Engineer: The target is large ribosomal subunit protein mL53 from Schizosaccharomyces pombe: MIFGYINKLSILNVNPFSKASQSAKLLLAVASKETSNSLYGLNLITSLASKDTNSKPSVEVVYKDGKKLTVDPTKMNIGRLTELIDDYSKTLKFKEMMQK

The starting nanobody is: QLQLQESGPGLVKPSETLSLTCTVSGGSVSDGYYNWGWIRQPPGKGLEWIGHIDVSGNADYNPSLENRVTISVDTSKNQFSLKLSSVTAADTAVYYCAREETGVTWDGYPPFDYRGQGTLVTVSS

Predicted complex (target, then binder):
């Protein structure tokens, strides 16, 4: 995954015991490893579902250009979620390369 | 390559039903990663989201229009459609069909992953 063009990644209301949170759990694991191994700059916000009610998991990405992506992680697998997040990072990477 | 093409009458009389069809090519309306939606732009005004439908037939509509709007999908023809009843001159606009990624918003709005060319519908007696 490409984290270098992301200012903030929020992975909220993750239920560790739910199959519906699988893509969010996997994203959390990847992002947590990247935060410990990479440059200081990614703001990783996480929370676990503490209520037994209408807490819905969500993934929010704020990119370095201020663009905000919001995703319902129960609607896609980790492969698609990764691709969606990285596709916009690739456009930012291309723009940066063209500017030098 | 995905293409969306709007079709339908360009002129509709007041109180009648506006009916548009979007034909999808280079993709499938049965793709569960997408919702299929309609937006419009009245002359000199901003874009207004009308609604969308998923492959299972579950639709969501703009609350200001929900009494008058129906969106449907025809998987055998790879099409989805809009019906807007009881039209008035305020419904005159350019109407666009669009593909929206399910469960995704950009800056708080559903994405317009791709949209058609648009078709002007005039409501006039």
């Amino acid at each position: 995954m490409i984290f270098g063009y992301i200012n903030k990644l929020s992975i909220l209301n993750v239920n560790p015991f739910s199959k519906a949170s699988q893509s969010a759990k996997l994203l959390l694991a990847v992002a947590s490893k990247e935060t410990s191994n990479s440059l200081y700059g990614l703001n990783l916000i996480t929370s676990l579902a503490s209520k037994d009610t209408n807490s819905k998991p969500s993934v929010e990405v704020v990119y370095k250009d201020g663009k905000k992506l919001t995703v319902d992680p129960t609607k896609m697998n980790i492969g698609r979620l990764t691709e969606l997040i990285d596709d916009y990072s690739k456009t930012l990477k291309f723009k940066e390369m063209m500017q030098k | 390559q995905l293409q969306l093409q709007e079709s339908g009458p360009g002129l509709v009389k007041p109180s009648e039903t506006l009916s548009l069809t979007c034909t999808v090519s280079g993709g499938s309306v049965s793709d569960g990663y997408y919702n299929w939606g309609w937006i419009r732009q009245p002359p000199g005004k901003g874009l207004e989201w009308i609604g969308h439908i998923d492959v299972s037939g579950n639709a969501d509509y703009n609350p200001s229009l929900e009494n008058r709007v129906t969106i449907s999908v025809d998987t055998s023809k790879n099409q989805f459609s809009l019906k807007l009843s009881s039209v008035t001159a305020a419904d005159t606009a350019v109407y666009y069909c669009a593909r929206e990624e399910t469960g995704v918003t950009w800056d708080g709005y559903p994405p317009f992953d791709y949209r058609g060319q648009g078709t002007l519908v005039t409501v006039s007696s």

Analyst: All structures and all effects of sequence changes here are computed, not measured.

Engineer: Numbering sequentially along each chain, what does Y33N+T105A do in the binder's CDR1 and CDR3?

Analyst: The starting design, our template, has no reliable placement on the target, so its contacts are unknown. The mutant ranks about the same and is no easier to place. The template stays.

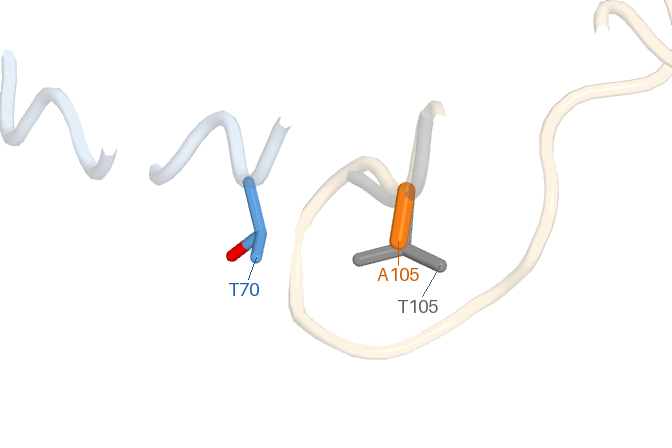
T105A is shown near target Thr70, with the old side chain gray, the new one orange and the target blue. These views use one predicted model apiece and draw its polar contacts as dashes; some don't hold up in repeat predictions, and the text doesn't count them.

Engineer: What about W106I+D107R, shrinking an aromatic residue and reversing a charge in CDR3?

Analyst: Predicted affinity falls. Neither version settles into a trustworthy pose, so contacts cannot explain why.

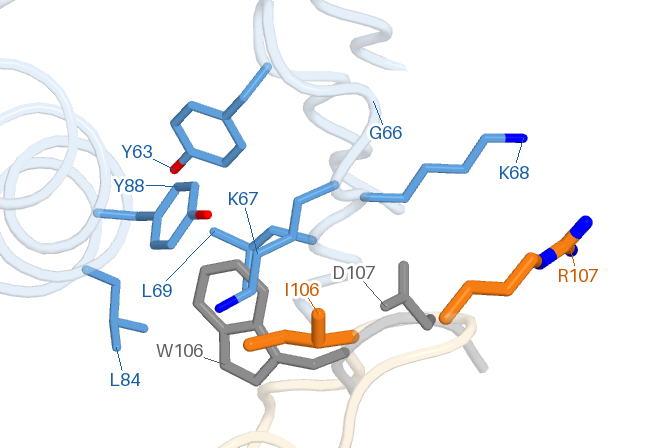
W106I+D107R is shown with target Tyr63, Gly66 to Leu69, Leu84 and Tyr88.

Engineer: And V104M+T105L+W106V, which makes three consecutive CDR3 side chains nonpolar and nonaromatic?

Analyst: It ranks worse than the template. A greasy stretch like this is not enough to define a binding position.

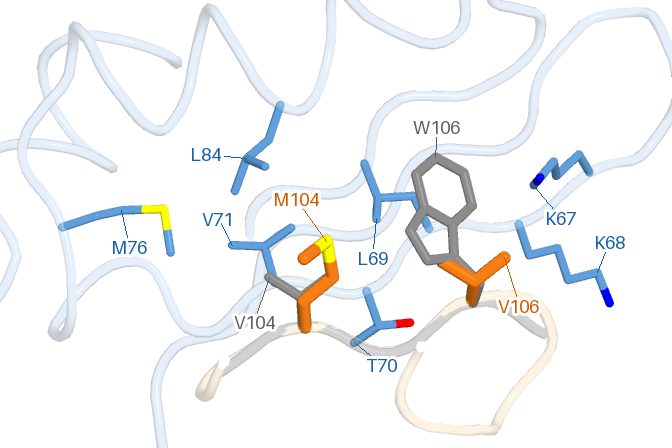
V104M+W106V appears beside target Lys67 to Val71, Met76 and Leu84.

Engineer: T105I+D107T takes the hydroxyl from binder position 105 and the charge from 107. How does it fare?

Analyst: It comes out behind in the prediction, with its placement still uncertain.

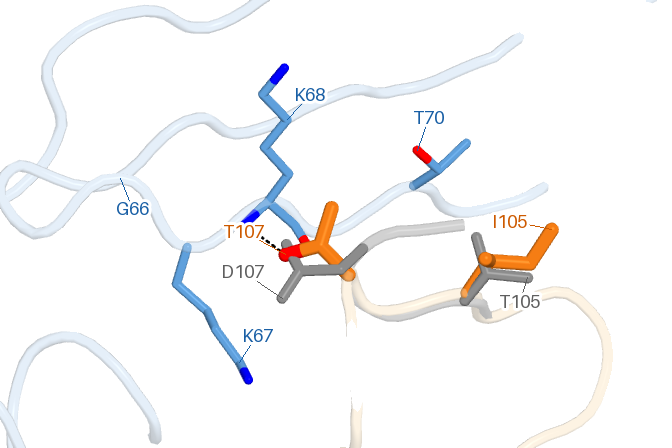
T105I+D107T is drawn with target Gly66, Lys67, Lys68 and Thr70.

Engineer: What happens with G103H+W106I, giving a CDR3 glycine a side chain while trimming the tryptophan?

Analyst: This mutant is predicted to bind more weakly. Losing glycine may restrict the loop's shape, but there is no dependable pose to check, and Trp106 changes too.

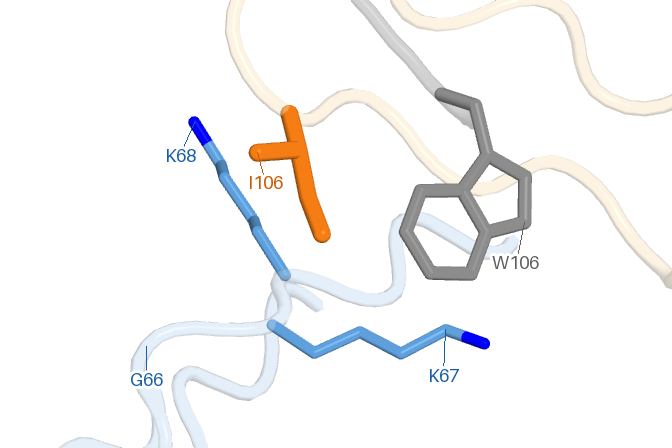
W106I is shown near target Gly66, Lys67 and Lys68, with the old binder laid onto the new pose.

Engineer: How about Y33H+G103I, with a smaller ring in CDR1 and a branched residue in CDR3?

Analyst: Predicted affinity is lower, and the contacts remain unresolved. Replacing Gly103 could again be the cost, though it is not isolated.

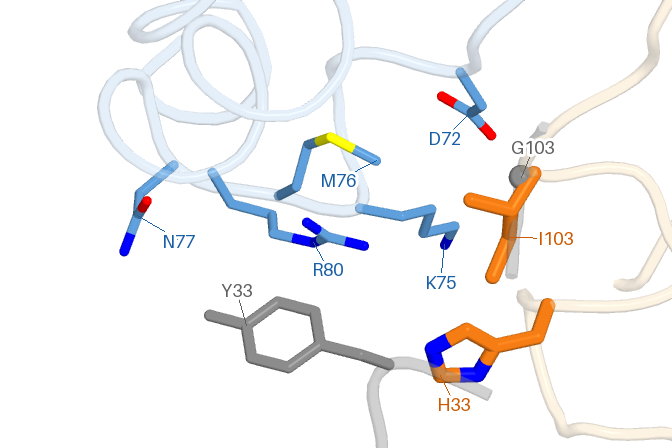
Y33H+G103I appears with target Asp72, Lys75, Met76, Asn77 and Arg80.

Engineer: E101Y+D107Y turns two CDR3 acids into aromatics. What follows?

Analyst: It ranks worse, with no credible interface to offer a reason.

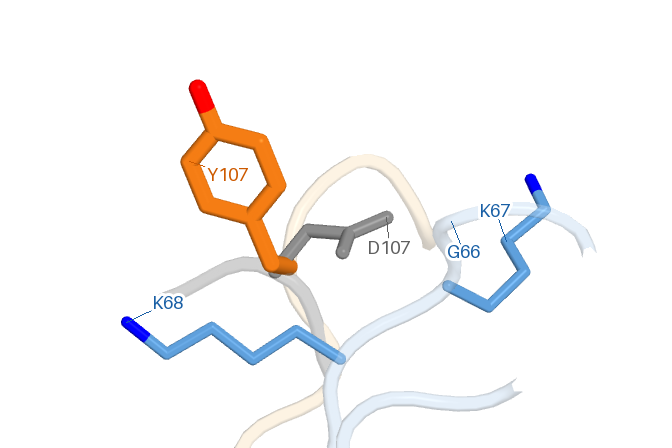
D107Y is drawn beside target Gly66, Lys67 and Lys68.

Engineer: And W106E+D107H, moving the binder's negative charge one place along?

Analyst: Predicted affinity falls, and the pose is too uncertain to interpret. The starting design remains the template.

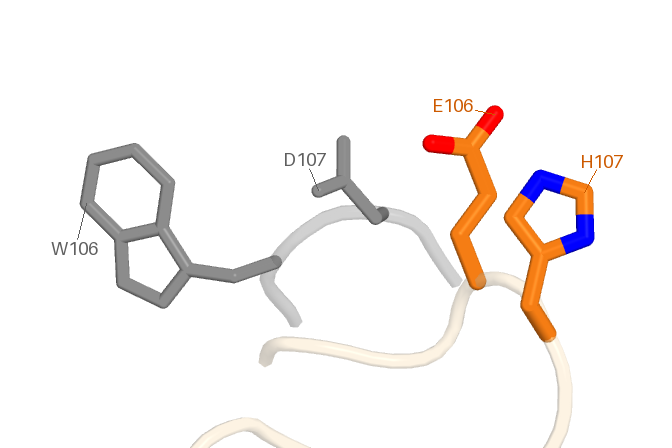
W106E+D107H is shown with the old binder laid onto the new pose and no target residue close enough to draw.

Engineer: What does W106F+D107N+P111L do, all within CDR3?

Analyst: None of the old residues has known contacts. The mutant ranks better and becomes the template, now with a defined pose. Binder Phe106 rests against target Tyr63, Lys67, Lys68 and Leu69 in the strands, and Tyr88 in a helix. Binder Asn107 lies against target Lys67 and forms a backbone-to-backbone hydrogen bond with Lys68, while binder Leu111 grazes target Leu84.

Phenylalanine may fit this patch of rings, leucine and lysine carbon chains better than bulkier tryptophan does. The three changes arrive together, however, so none can take the credit alone.

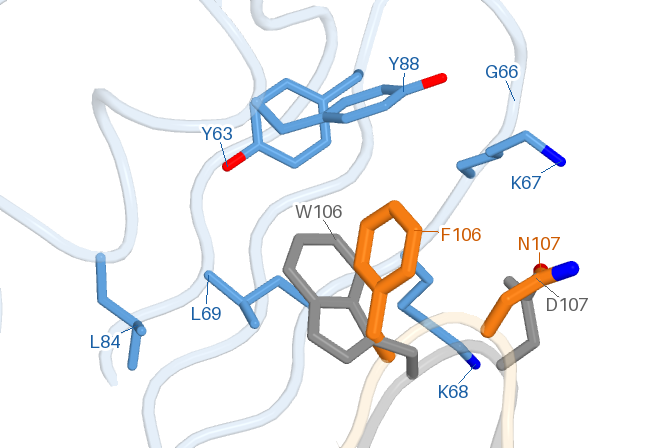
W106F+D107N is shown among target Tyr63, Gly66 to Leu69, Leu84 and Tyr88.

Engineer: On that template, what about E101S+T102W+T105Y?

Analyst: Binder Glu101 makes a salt bridge with target Arg80, Thr102 leans on target Lys75, and Thr105 pairs its backbone with target Thr70. The mutant comes out behind in the prediction. Its pose becomes unreliable, perhaps because two large rings crowd a loop lying close to the target.

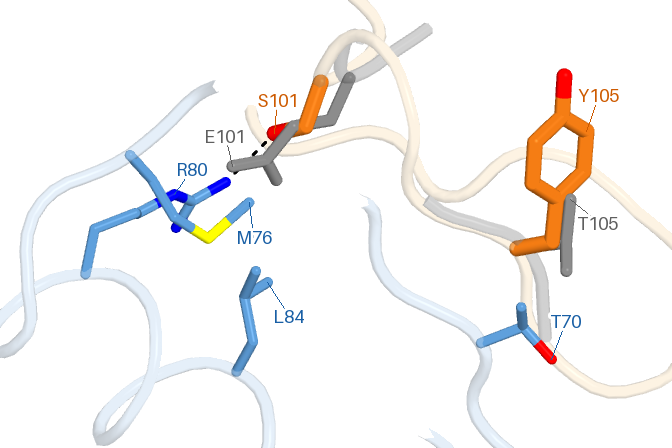
E101S+T105Y appears with target Thr70, Met76, Arg80 and Leu84.

Engineer: How does Y33D+E101I compare?

Analyst: Binder Tyr33 only brushes target Lys75, and Glu101 has that bridge to Arg80. Predicted affinity rises, and both changes join the template. Binder Ile101 lightly touches target Met76, Arg80 and Leu84, while Asp33 has no consistent contact.

The salt bridge thus seems dispensable. Isoleucine may suit the partly nonpolar surroundings, and aspartate may complement the site's positive charge from a distance, but their contributions cannot be separated.

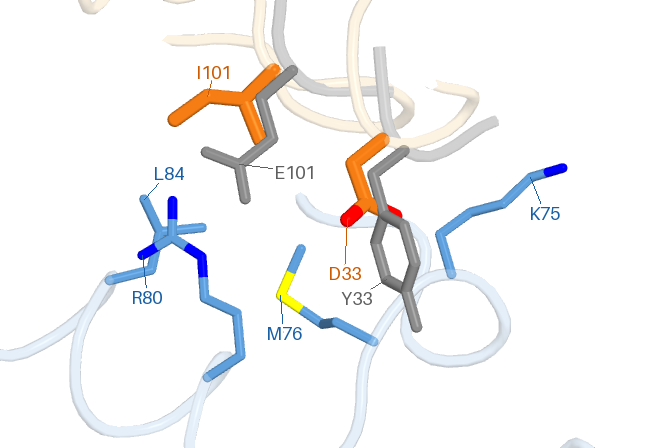
Y33D+E101I is drawn with target Lys75, Met76, Arg80 and Leu84.

Engineer: What if two CDR3 side chains shrink, with T105S+N107S?

Analyst: Binder Thr105 and Asn107 hydrogen-bond through their backbones to those of target Thr70 and Lys68, respectively. Predicted affinity is essentially unchanged, so the template stays.

Both bonds survive, Ser107 adds another to the Lys68 backbone, and binder Asp33 gains a salt bridge with target Arg80. Meanwhile, binder Phe106 loses contact with target Tyr63. Serine is probably tolerated because the pairing uses main-chain atoms, yet the extra polar contacts bring no net gain.

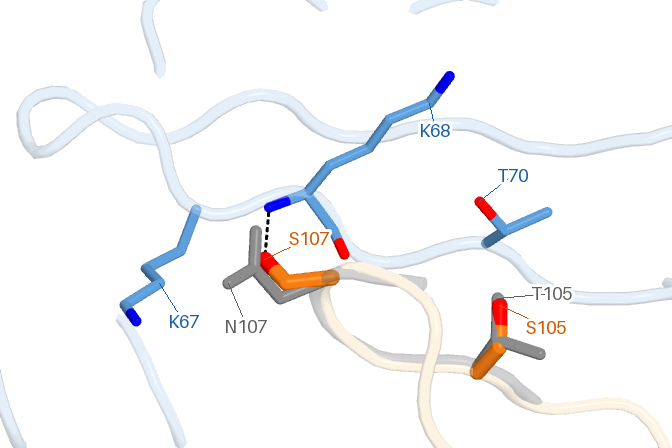
T105S+N107S is shown beside target Lys67, Lys68 and Thr70.

Engineer: G103F+F106S moves the binder's phenyl ring three places along. What is the result?

Analyst: Gly103 shares a backbone hydrogen bond with target Asp72, and Phe106 sits against target Tyr63, Lys67 to Leu69 and Tyr88. The mutant is predicted to bind far more weakly and has no dependable pose. Serine probably leaves the patch uncovered, while a ring at 103 may obstruct backbone pairing. Either or both could be responsible.

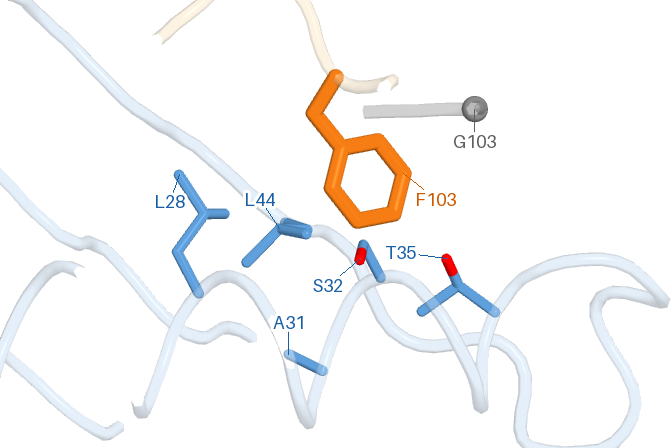
G103F appears near target Leu28, Ala31, Ser32, Thr35 and Leu44, with the old binder laid onto the new pose.

Engineer: And G103P+T105E+F106W?

Analyst: Binder Gly103 and Thr105 pair with the backbones of target Asp72 and Thr70, and Phe106 covers the same patch. This mutant ranks far worse and cannot be placed reliably. Proline constrains the backbone and lacks an amide hydrogen, so it may disrupt the pairing. Tryptophan may also be too bulky, and the glutamate's effect is unknown.

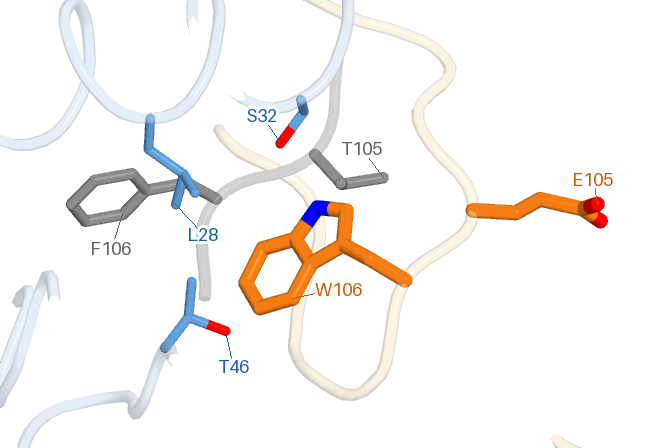
T105E+F106W is drawn near target Leu28, Ser32 and Thr46, with the old binder laid onto the new pose.

Engineer: What does T102E+F112A do in CDR3?

Analyst: Binder Thr102 rests on target Lys75, and Phe112 has no consistent target contact. The mutant comes out ahead in the prediction and becomes the template. Glu102 still rests on Lys75, and Ala112 likewise lacks a steady partner, so the contacts do not explain the gain. Glutamate may be attracted to the lysine, although no salt bridge appears, or alanine may alter the loop's shape.

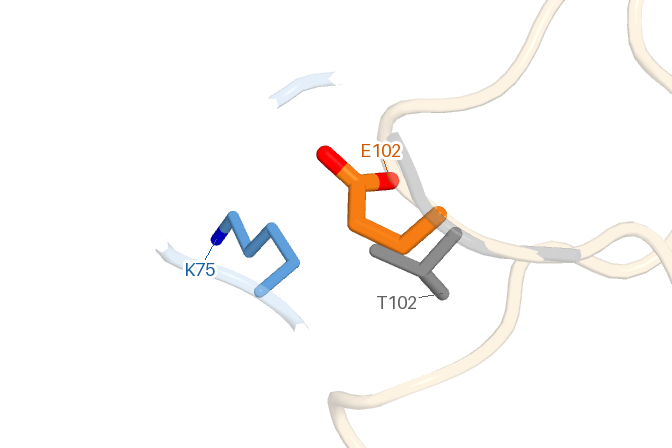
T102E is shown next to target Lys75.

Engineer: Which design ranks best overall?

Analyst: The one carrying Y33D+E101I+T102E+W106F+D107N+P111L+F112A: QLQLQESGPGLVKPSETLSLTCTVSGGSVSDGDYNWGWIRQPPGKGLEWIGHIDVSGNADYNPSLENRVTISVDTSKNQFSLKLSSVTAADTAVYYCAREIEGVTFNGYPLADYRGQGTLVTVSS

Its predicted affinity is far higher than the start's, and its interface is modelled with moderate confidence.

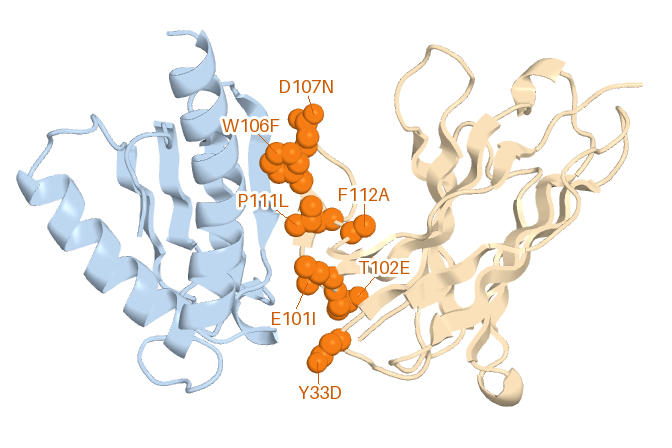
The whole final complex is shown with the target pale blue, the binder pale orange and side chains that differ from the start as orange spheres.

Engineer: What does this target want from a binder?

Analyst: The predictions favor a CDR3 running alongside the target's strand and adjoining loop, with binder Gly103, Thr105 and Asn107 bonding backbone to backbone with target Asp72, Thr70 and Lys68. The alternate residues supply packing: binder Glu102 on target Lys75, Val104 on target Val71, and Phe106 on target Lys67, Lys68, Leu69 and Tyr88.

They favor glycine at 103, phenylalanine at 106 and small polar side chains at 105 and 107, with nonpolar valine retained at 104. At the margins, isoleucine at 101 and acids at 33 and 102 accompany higher predicted affinity. They disfavor mutants that replace Gly103, enlarge position 105, or trade Phe106 for serine or tryptophan. Every mutant combines changes, so each single-position preference remains an inference.